An arginine on a helix of the target, a Streptomyces type II toxin-antitoxin system RelE/ParE family toxin, sat surrounded by the heavy-chain loops of an antibody Fv. All structures and binding outcomes here were predicted by computation, and none was measured.

Target sequence: MAYRIAYASQAETARRRLPAPRRSALDKAMKSTIGTNPYGHGSVEAKPGERDYREATVPSADAIVVYYISAPDVLTITAVKLITF

Starting antibody, numbered sequentially along each chain: VH: EVQLVQSGAEVKKPGESLKISCKGSGYTFTDHSIGWVRQMPGKGLEWMGDIILEDSFTTYSEKFKVQVTISADKSISTAYLQWSSLKASDTAMYYCARGMVDEKGSYLFIYDYWGQGTLVTVSS VL: DIVMTQTPLSLSVTPGQPASISCRSSQSLKSRFYNGFLHWYLQKPGQSPQLLIYKVSNRASGVPDRFSGSGSGTDFTLKISRVEAEDVGVYYCSQDFFFPLTFGQGTKVEIK

That arginine, Arg17, formed a salt bridge with heavy-chain Asp50, hydrogen-bonded to heavy-chain Ser33 and the CDR-H3 backbone, and lay against heavy-chain Ile52 and Phe109. The light chain covered a hydrophobic patch made of target Ile64, Ile83 and Phe85. This antibody was the first template, the best design so far, on which mutants were built and against which they were judged.

## Mutant 1: CDR-H3 and CDR-L1

Heavy-chain G105S and Y107F with light-chain F37Y were predicted to weaken binding. In the template, heavy-chain Gly105 grazed target Arg17 and Pro19, heavy-chain Tyr107 held Arg17, and light-chain Phe37 rested on target Ile83. The mutant could not be placed reliably on the target, so its contacts offered no explanation.

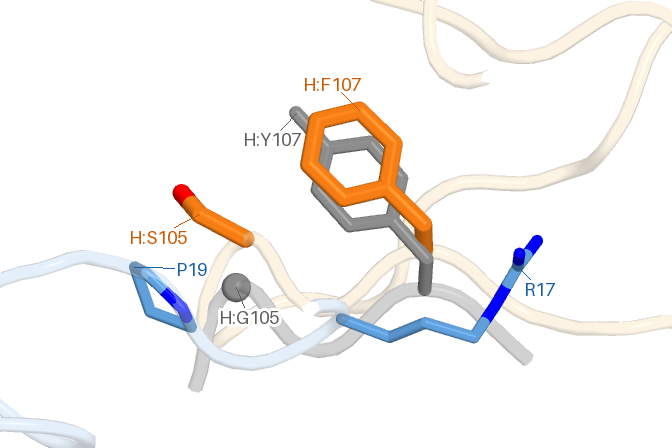
Heavy-chain Y107F and G105S near target Arg17 and Pro19, with old side chains gray, new ones orange and target residues blue. These views use one predicted model apiece and draw its polar contacts as dashes; the text counts only contacts that most of the models share.

## Mutant 2: CDR-L3

Light-chain F97L and P100T were predicted to be harmless, and the template stayed. Phe97 had lain against target Lys81 and Ile83, its backbone hydrogen-bonding to Gln10 and Lys81, whereas leucine only brushed Ile83. Light-chain Phe98 now reached Ile83, perhaps compensating. Position 100 made no lasting target contact with either side chain.

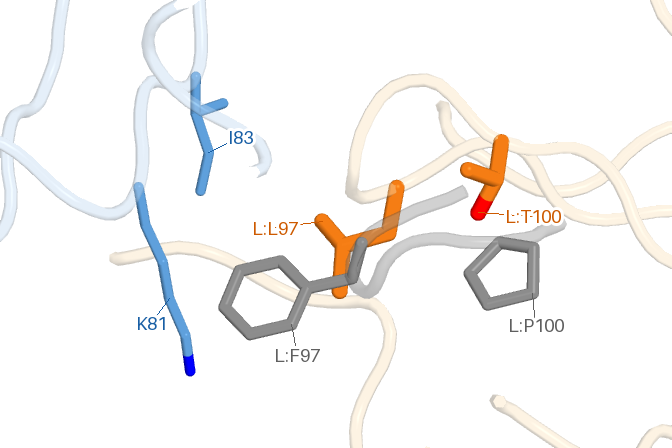
Light-chain F97L and P100T with target Lys81 and Ile83.

## Mutant 3: CDR-H3 and CDR-L3

Heavy-chain K104D with light-chain F97R and F99Q came out far behind in the prediction. Heavy-chain Lys104 had formed a salt bridge with target Asp62, while the light-chain phenylalanines covered target Lys81, Ile83 and Gln10. No reliable pose emerged. Aspartate facing Asp62 and arginine beside Lys81 could both be repelled, but neither change was isolated.

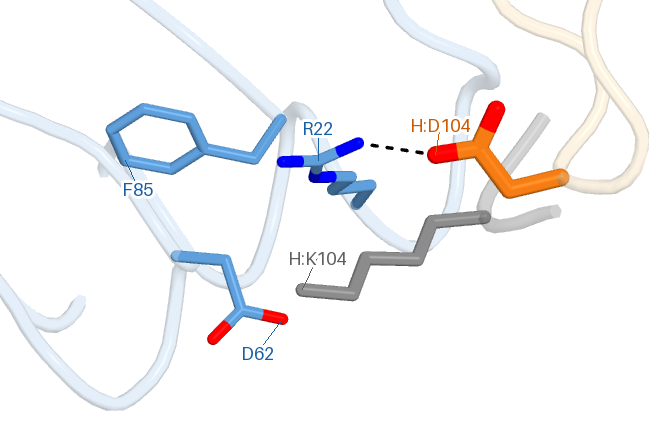
Heavy-chain K104D with target Arg22, Asp62 and Phe85.

## Mutant 4: heavy-chain position 107

Heavy-chain Y107R was predicted to boost binding greatly, and this mutant became the template. Like tyrosine, the new arginine lay against target Arg17 and hydrogen-bonded to it through the backbone. Elsewhere, light-chain Phe98 lost its contact with target Lys81. These contacts did not account for so large a gain.

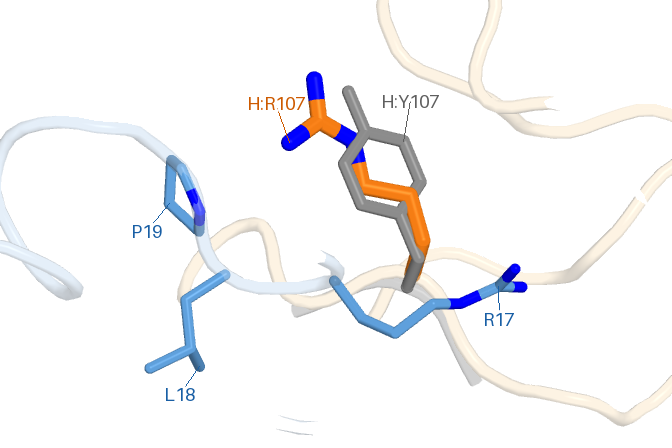
Heavy-chain Y107R beside target Arg17, Leu18 and Pro19.

## Mutant 5: CDR-H3, CDR-L1 and CDR-L3

With heavy-chain S106T and light-chain R32G and F99L, the antibody was predicted to bind better, and all three changes were carried forward. Heavy-chain Ser106 had only skimmed the surface in the template, whereas threonine, with its extra methyl group, nestled against target Arg17 and Leu18 and hydrogen-bonded to Arg22.

Light-chain Leu99 kept phenylalanine's contact with target Gln10, added a backbone hydrogen bond to it and reached Thr13. Light-chain Gly32 gave up arginine's hold on target Val44, Glu45 and Glu55. A closer fit at positions 106 and 99 may have outweighed that loss, though no single change could be credited.

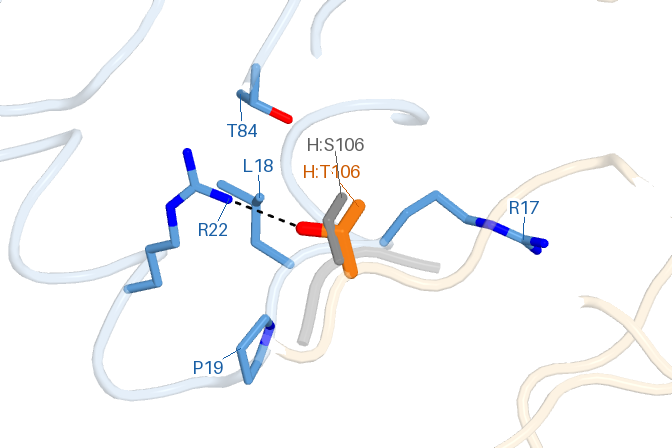
Heavy-chain S106T among target Arg17, Leu18, Pro19, Arg22 and Thr84.

## Mutant 6: CDR-H2 and CDR-H3

Heavy-chain F57L and R107K left predicted binding about the same and were not kept. Leucine retained the ring's contact with target Arg16 but not Thr13. Lysine reproduced arginine's interactions with target Arg17, as one might expect when the hydrogen bonds come from the backbone.

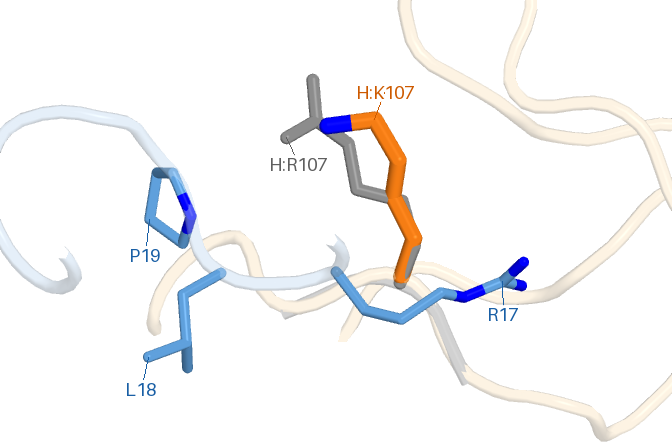
Heavy-chain R107K beside target Arg17, Leu18 and Pro19.

## Mutant 7: heavy-chain position 107

The reversal, heavy-chain R107Y, was predicted to be harmless, and the template kept its arginine. Tyrosine made the same contacts with target Arg17. Given mutant 4, the value of arginine here apparently depended on the surrounding sequence, which had since changed at three positions. The contacts did not show why.

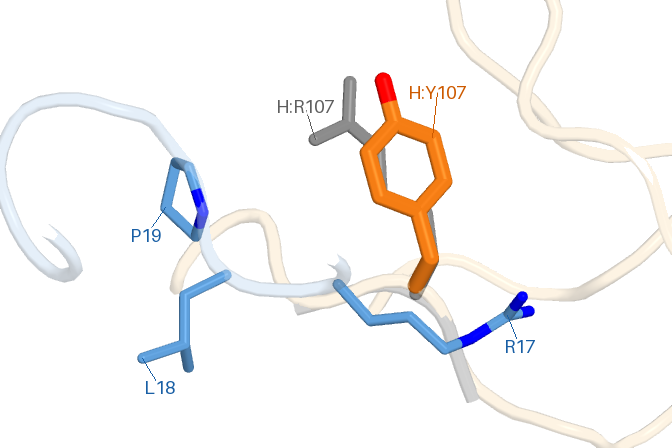
Heavy-chain R107Y beside target Arg17, Leu18 and Pro19.

## Mutant 8: light-chain position 37

Light-chain F37L came out level in the prediction, leaving the template as it was. The smaller leucine scarcely reached target Ile83, on which phenylalanine had rested. Light-chain Phe97 picked up contact with Ile83, possibly making up the difference, while light-chain Phe98 let go of target Gln10.

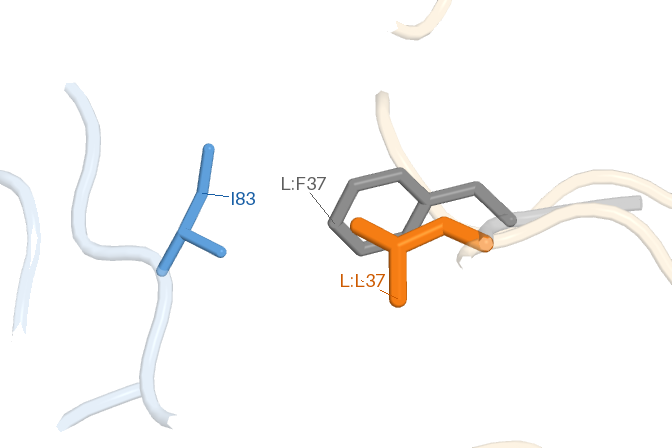
Light-chain F37L next to target Ile83.

## Mutant 9: CDR-H3 and CDR-L1

Heavy-chain F109Q with light-chain Y34M was predicted to bind about as well as the template and was set aside. Glutamine stayed against target Arg17 but lost Thr13, and Arg17 lost its hydrogen bonds to heavy-chain Ser33 and Leu108. The flexible methionine kept tyrosine's contacts with target Ile83 and Phe85 and added Ile64, so losses and gains may have cancelled.

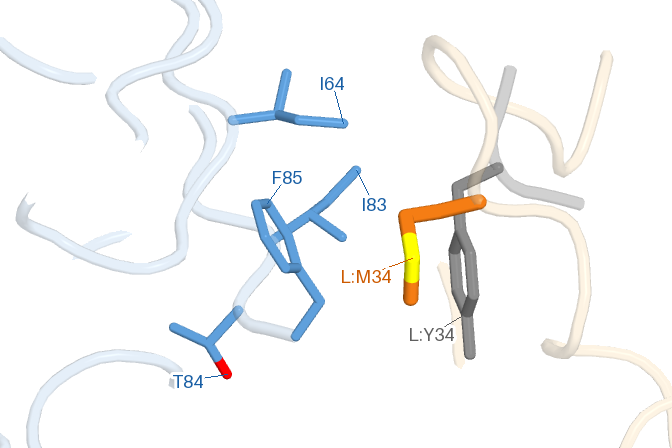
Light-chain Y34M with target Ile64, Ile83, Thr84 and Phe85.

## Mutant 10: CDR-H2 and CDR-H3

Heavy-chain D50N, K104N and G105S were predicted to diminish binding sharply. The neutral asparagines gave up the salt bridges to target Arg17 and Asp62, and the antibody took a different pose. There, heavy-chain Asn104 hydrogen-bonded to target Lys81, while positions 50 and 105 had no stable partner. The lost charge pairs were a plausible cause, although replacing glycine may also have constrained the loop.

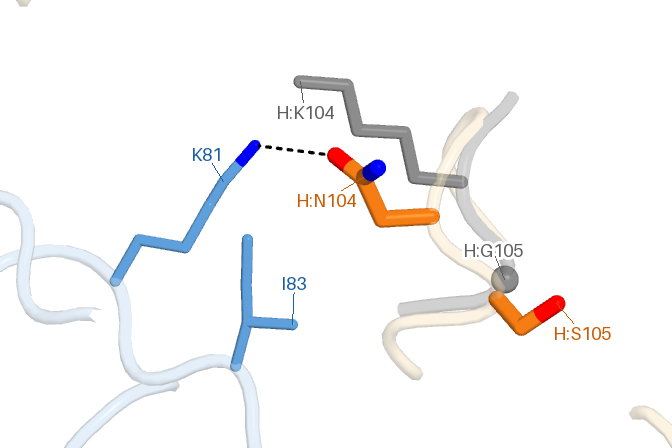
Heavy-chain K104N and G105S with target Lys81 and Ile83, the old binder overlaid on the new pose.

## Mutant 11: CDR-L1

The mutant carrying light-chain G32P, F33W and F37W was predicted to bind worse. Proline reached target Ile64, and light-chain Trp33 spread across target Asp62 to Ile64 and Ile83 to Phe85, where phenylalanine had met only Phe85. However, position 37 lost its seat on Ile83 and the pose shifted, breaking hydrogen bonds from heavy-chain Lys104 and Thr106 to target Phe85 and Arg22. Added bulk in one loop seemed to cost contacts in another.

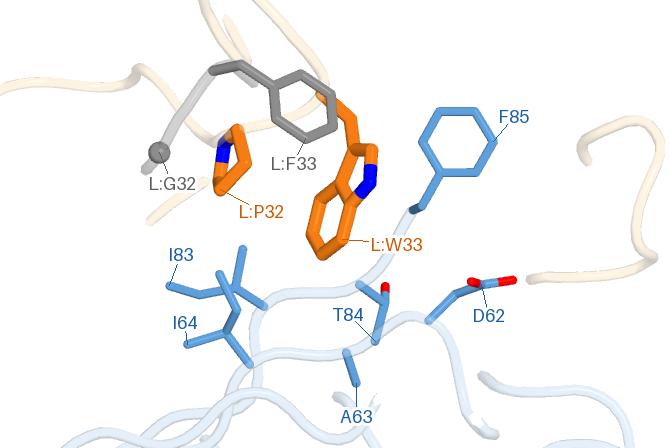
Light-chain F33W and G32P with target Asp62 to Ile64 and Ile83 to Phe85, the old binder overlaid on the new pose.

## Mutant 12: CDR-H2, CDR-H3 and CDR-L3

Together, heavy-chain D50E and F109W and light-chain F97W were predicted to be harmful. Each larger residue kept its predecessor's contacts: glutamate the salt bridge to target Arg17, the heavy-chain tryptophan Thr13 and Arg17, and the light-chain tryptophan Lys81. Heavy-chain Ser33 lost its hydrogen bond to Arg17, which hinted at crowding around the arginine, but the contacts explained little more.

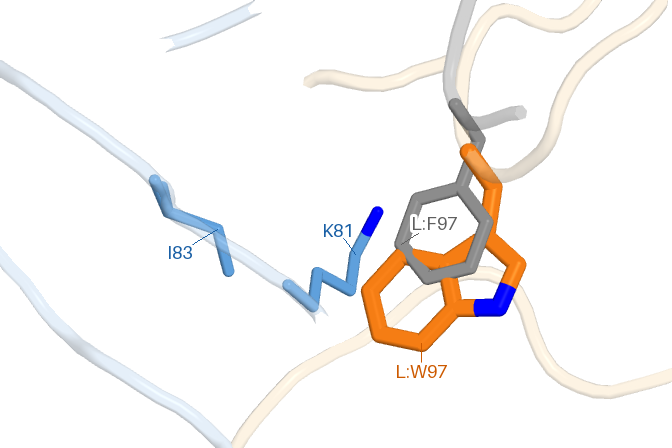
Light-chain F97W beside target Lys81 and Ile83.

## Mutant 13: CDR-H3 and CDR-L3

Heavy-chain R107Y and F109E with light-chain F98S were predicted to weaken binding greatly. Glutamate gained a salt bridge to target Arg17 but left Thr13, and Arg17 lost hydrogen bonds to heavy-chain residues 33, 107 and 108. Serine hardly reached target Gln10 and Lys81, which the ring had covered. Since R107Y alone had been harmless on this template, replacing the two phenylalanines was the likelier cause.

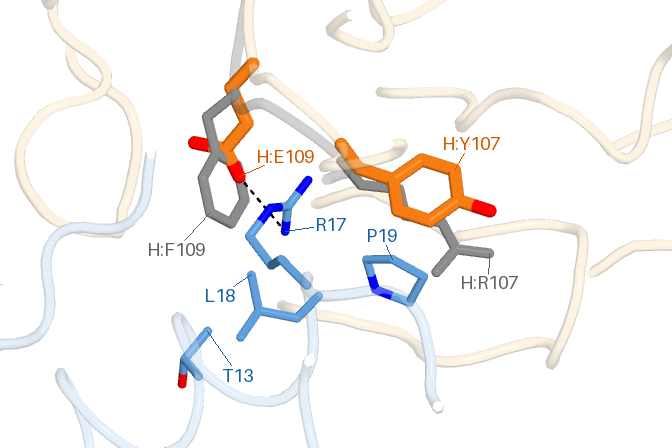
Heavy-chain R107Y and F109E with target Thr13, Arg17, Leu18 and Pro19.

## Mutant 14: CDR-H1 and CDR-H3

The combination of heavy-chain S33D, T106Y and R107Y came out far behind in the prediction. Aspartate turned serine's hydrogen bond with target Arg17 into a salt bridge. Heavy-chain Tyr106 reached further than threonine, to target Ala14 and Thr84, but dropped the hydrogen bond to Arg22. The ring may have been too bulky, or another acid near heavy-chain Asp50 too costly to bury.

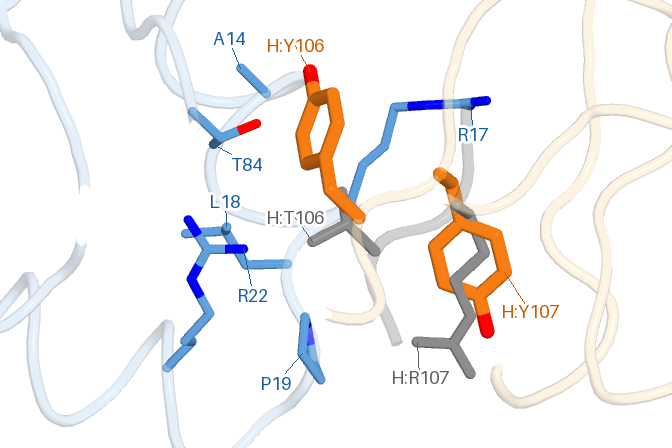
Heavy-chain T106Y and R107Y among target Ala14, Arg17, Leu18, Pro19, Arg22 and Thr84.

## Mutant 15: CDR-H3 and CDR-L3

Heavy-chain K104T with light-chain F97M and F98N was predicted to diminish binding. The short threonine lost lysine's bonds to target Asp62 and Phe85 and hydrogen-bonded to Arg22, which heavy-chain Thr106 released. Methionine stayed against target Lys81 without the backbone hydrogen bond, and asparagine traded ring contacts with Gln10 and Lys81 for a hydrogen bond to Lys81. The new polar contacts apparently did not repay the losses.

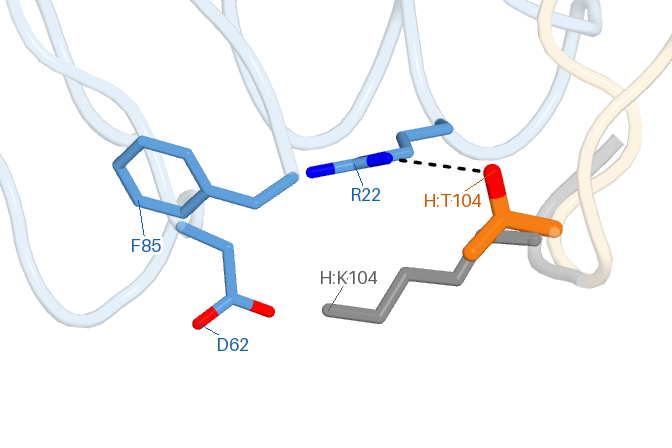
Heavy-chain K104T with target Arg22, Asp62 and Phe85.

## Mutant 16: CDR-L1

Light-chain S31I and F37L were predicted to strengthen binding, and both were kept. Serine had touched only target Ile83, whereas isoleucine also lay against Ile64 and Lys81. Leucine maintained phenylalanine's contact with Ile83. Because F37L alone had made little difference on this template, the gain probably came from the branched, nonpolar isoleucine covering more of the hydrophobic patch, perhaps aided by the smaller leucine.

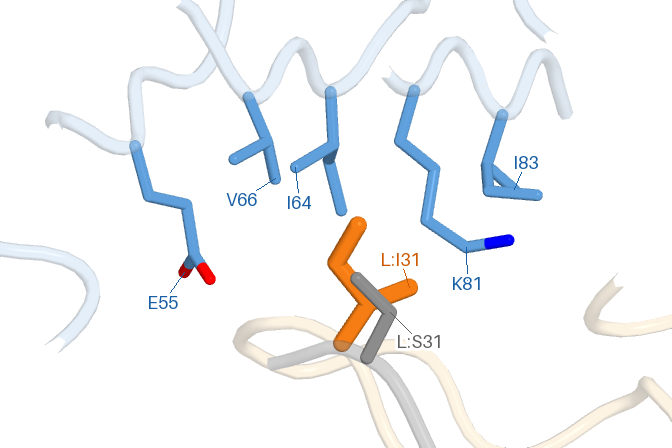
Light-chain S31I with target Glu55, Ile64, Val66, Lys81 and Ile83.

## The resulting design

Mutant 16 was the best overall and was predicted to bind far better than the starting antibody, with a confidently modelled interface. It carried heavy-chain S106T and Y107R and light-chain S31I, R32G, F37L and F99L.

Final sequence: VH: EVQLVQSGAEVKKPGESLKISCKGSGYTFTDHSIGWVRQMPGKGLEWMGDIILEDSFTTYSEKFKVQVTISADKSISTAYLQWSSLKASDTAMYYCARGMVDEKGTRLFIYDYWGQGTLVTVSS VL: DIVMTQTPLSLSVTPGQPASISCRSSQSLKIGFYNGLLHWYLQKPGQSPQLLIYKVSNRASGVPDRFSGSGSGTDFTLKISRVEAEDVGVYYCSQDFFLPLTFGQGTKVEIK

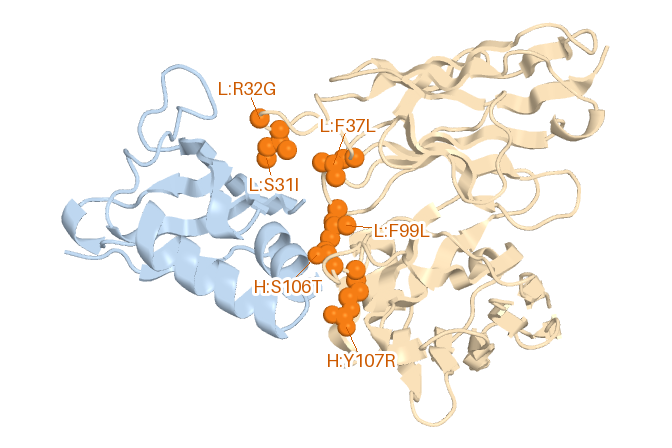
The whole final complex, with the target pale blue, the binder pale orange and side chains that differ from the start as orange spheres.

The predictions favored a close fit around target Arg17, built from heavy-chain Asp50, Ser33, Ile52 and Phe109 and the backbone of residues 107 and 108. Position 107 accepted arginine, lysine or tyrosine in a later template, although arginine had been much preferred to tyrosine in the first. The best designs also had a lysine at heavy-chain 104 to reach target Asp62, and a compact threonine at 106 to hydrogen-bond with Arg22.

In the light chain, the predictions favored moderately sized nonpolar side chains: Ile31 and Leu37 alongside the rings of Phe33 and Tyr34 over target Ile64, Ile83 and Phe85, with Phe98 and Leu99 against Gln10. The things to avoid, all inferred from combined changes, were removing the charges at heavy-chain 50 and 104, adding acids or bulk around Arg17, making light-chain 98 small and polar, and filling CDR-L1 with tryptophans. An extra salt bridge or a broader contact did not improve predicted binding when it came with the loss of existing hydrogen bonds to the heavy chain.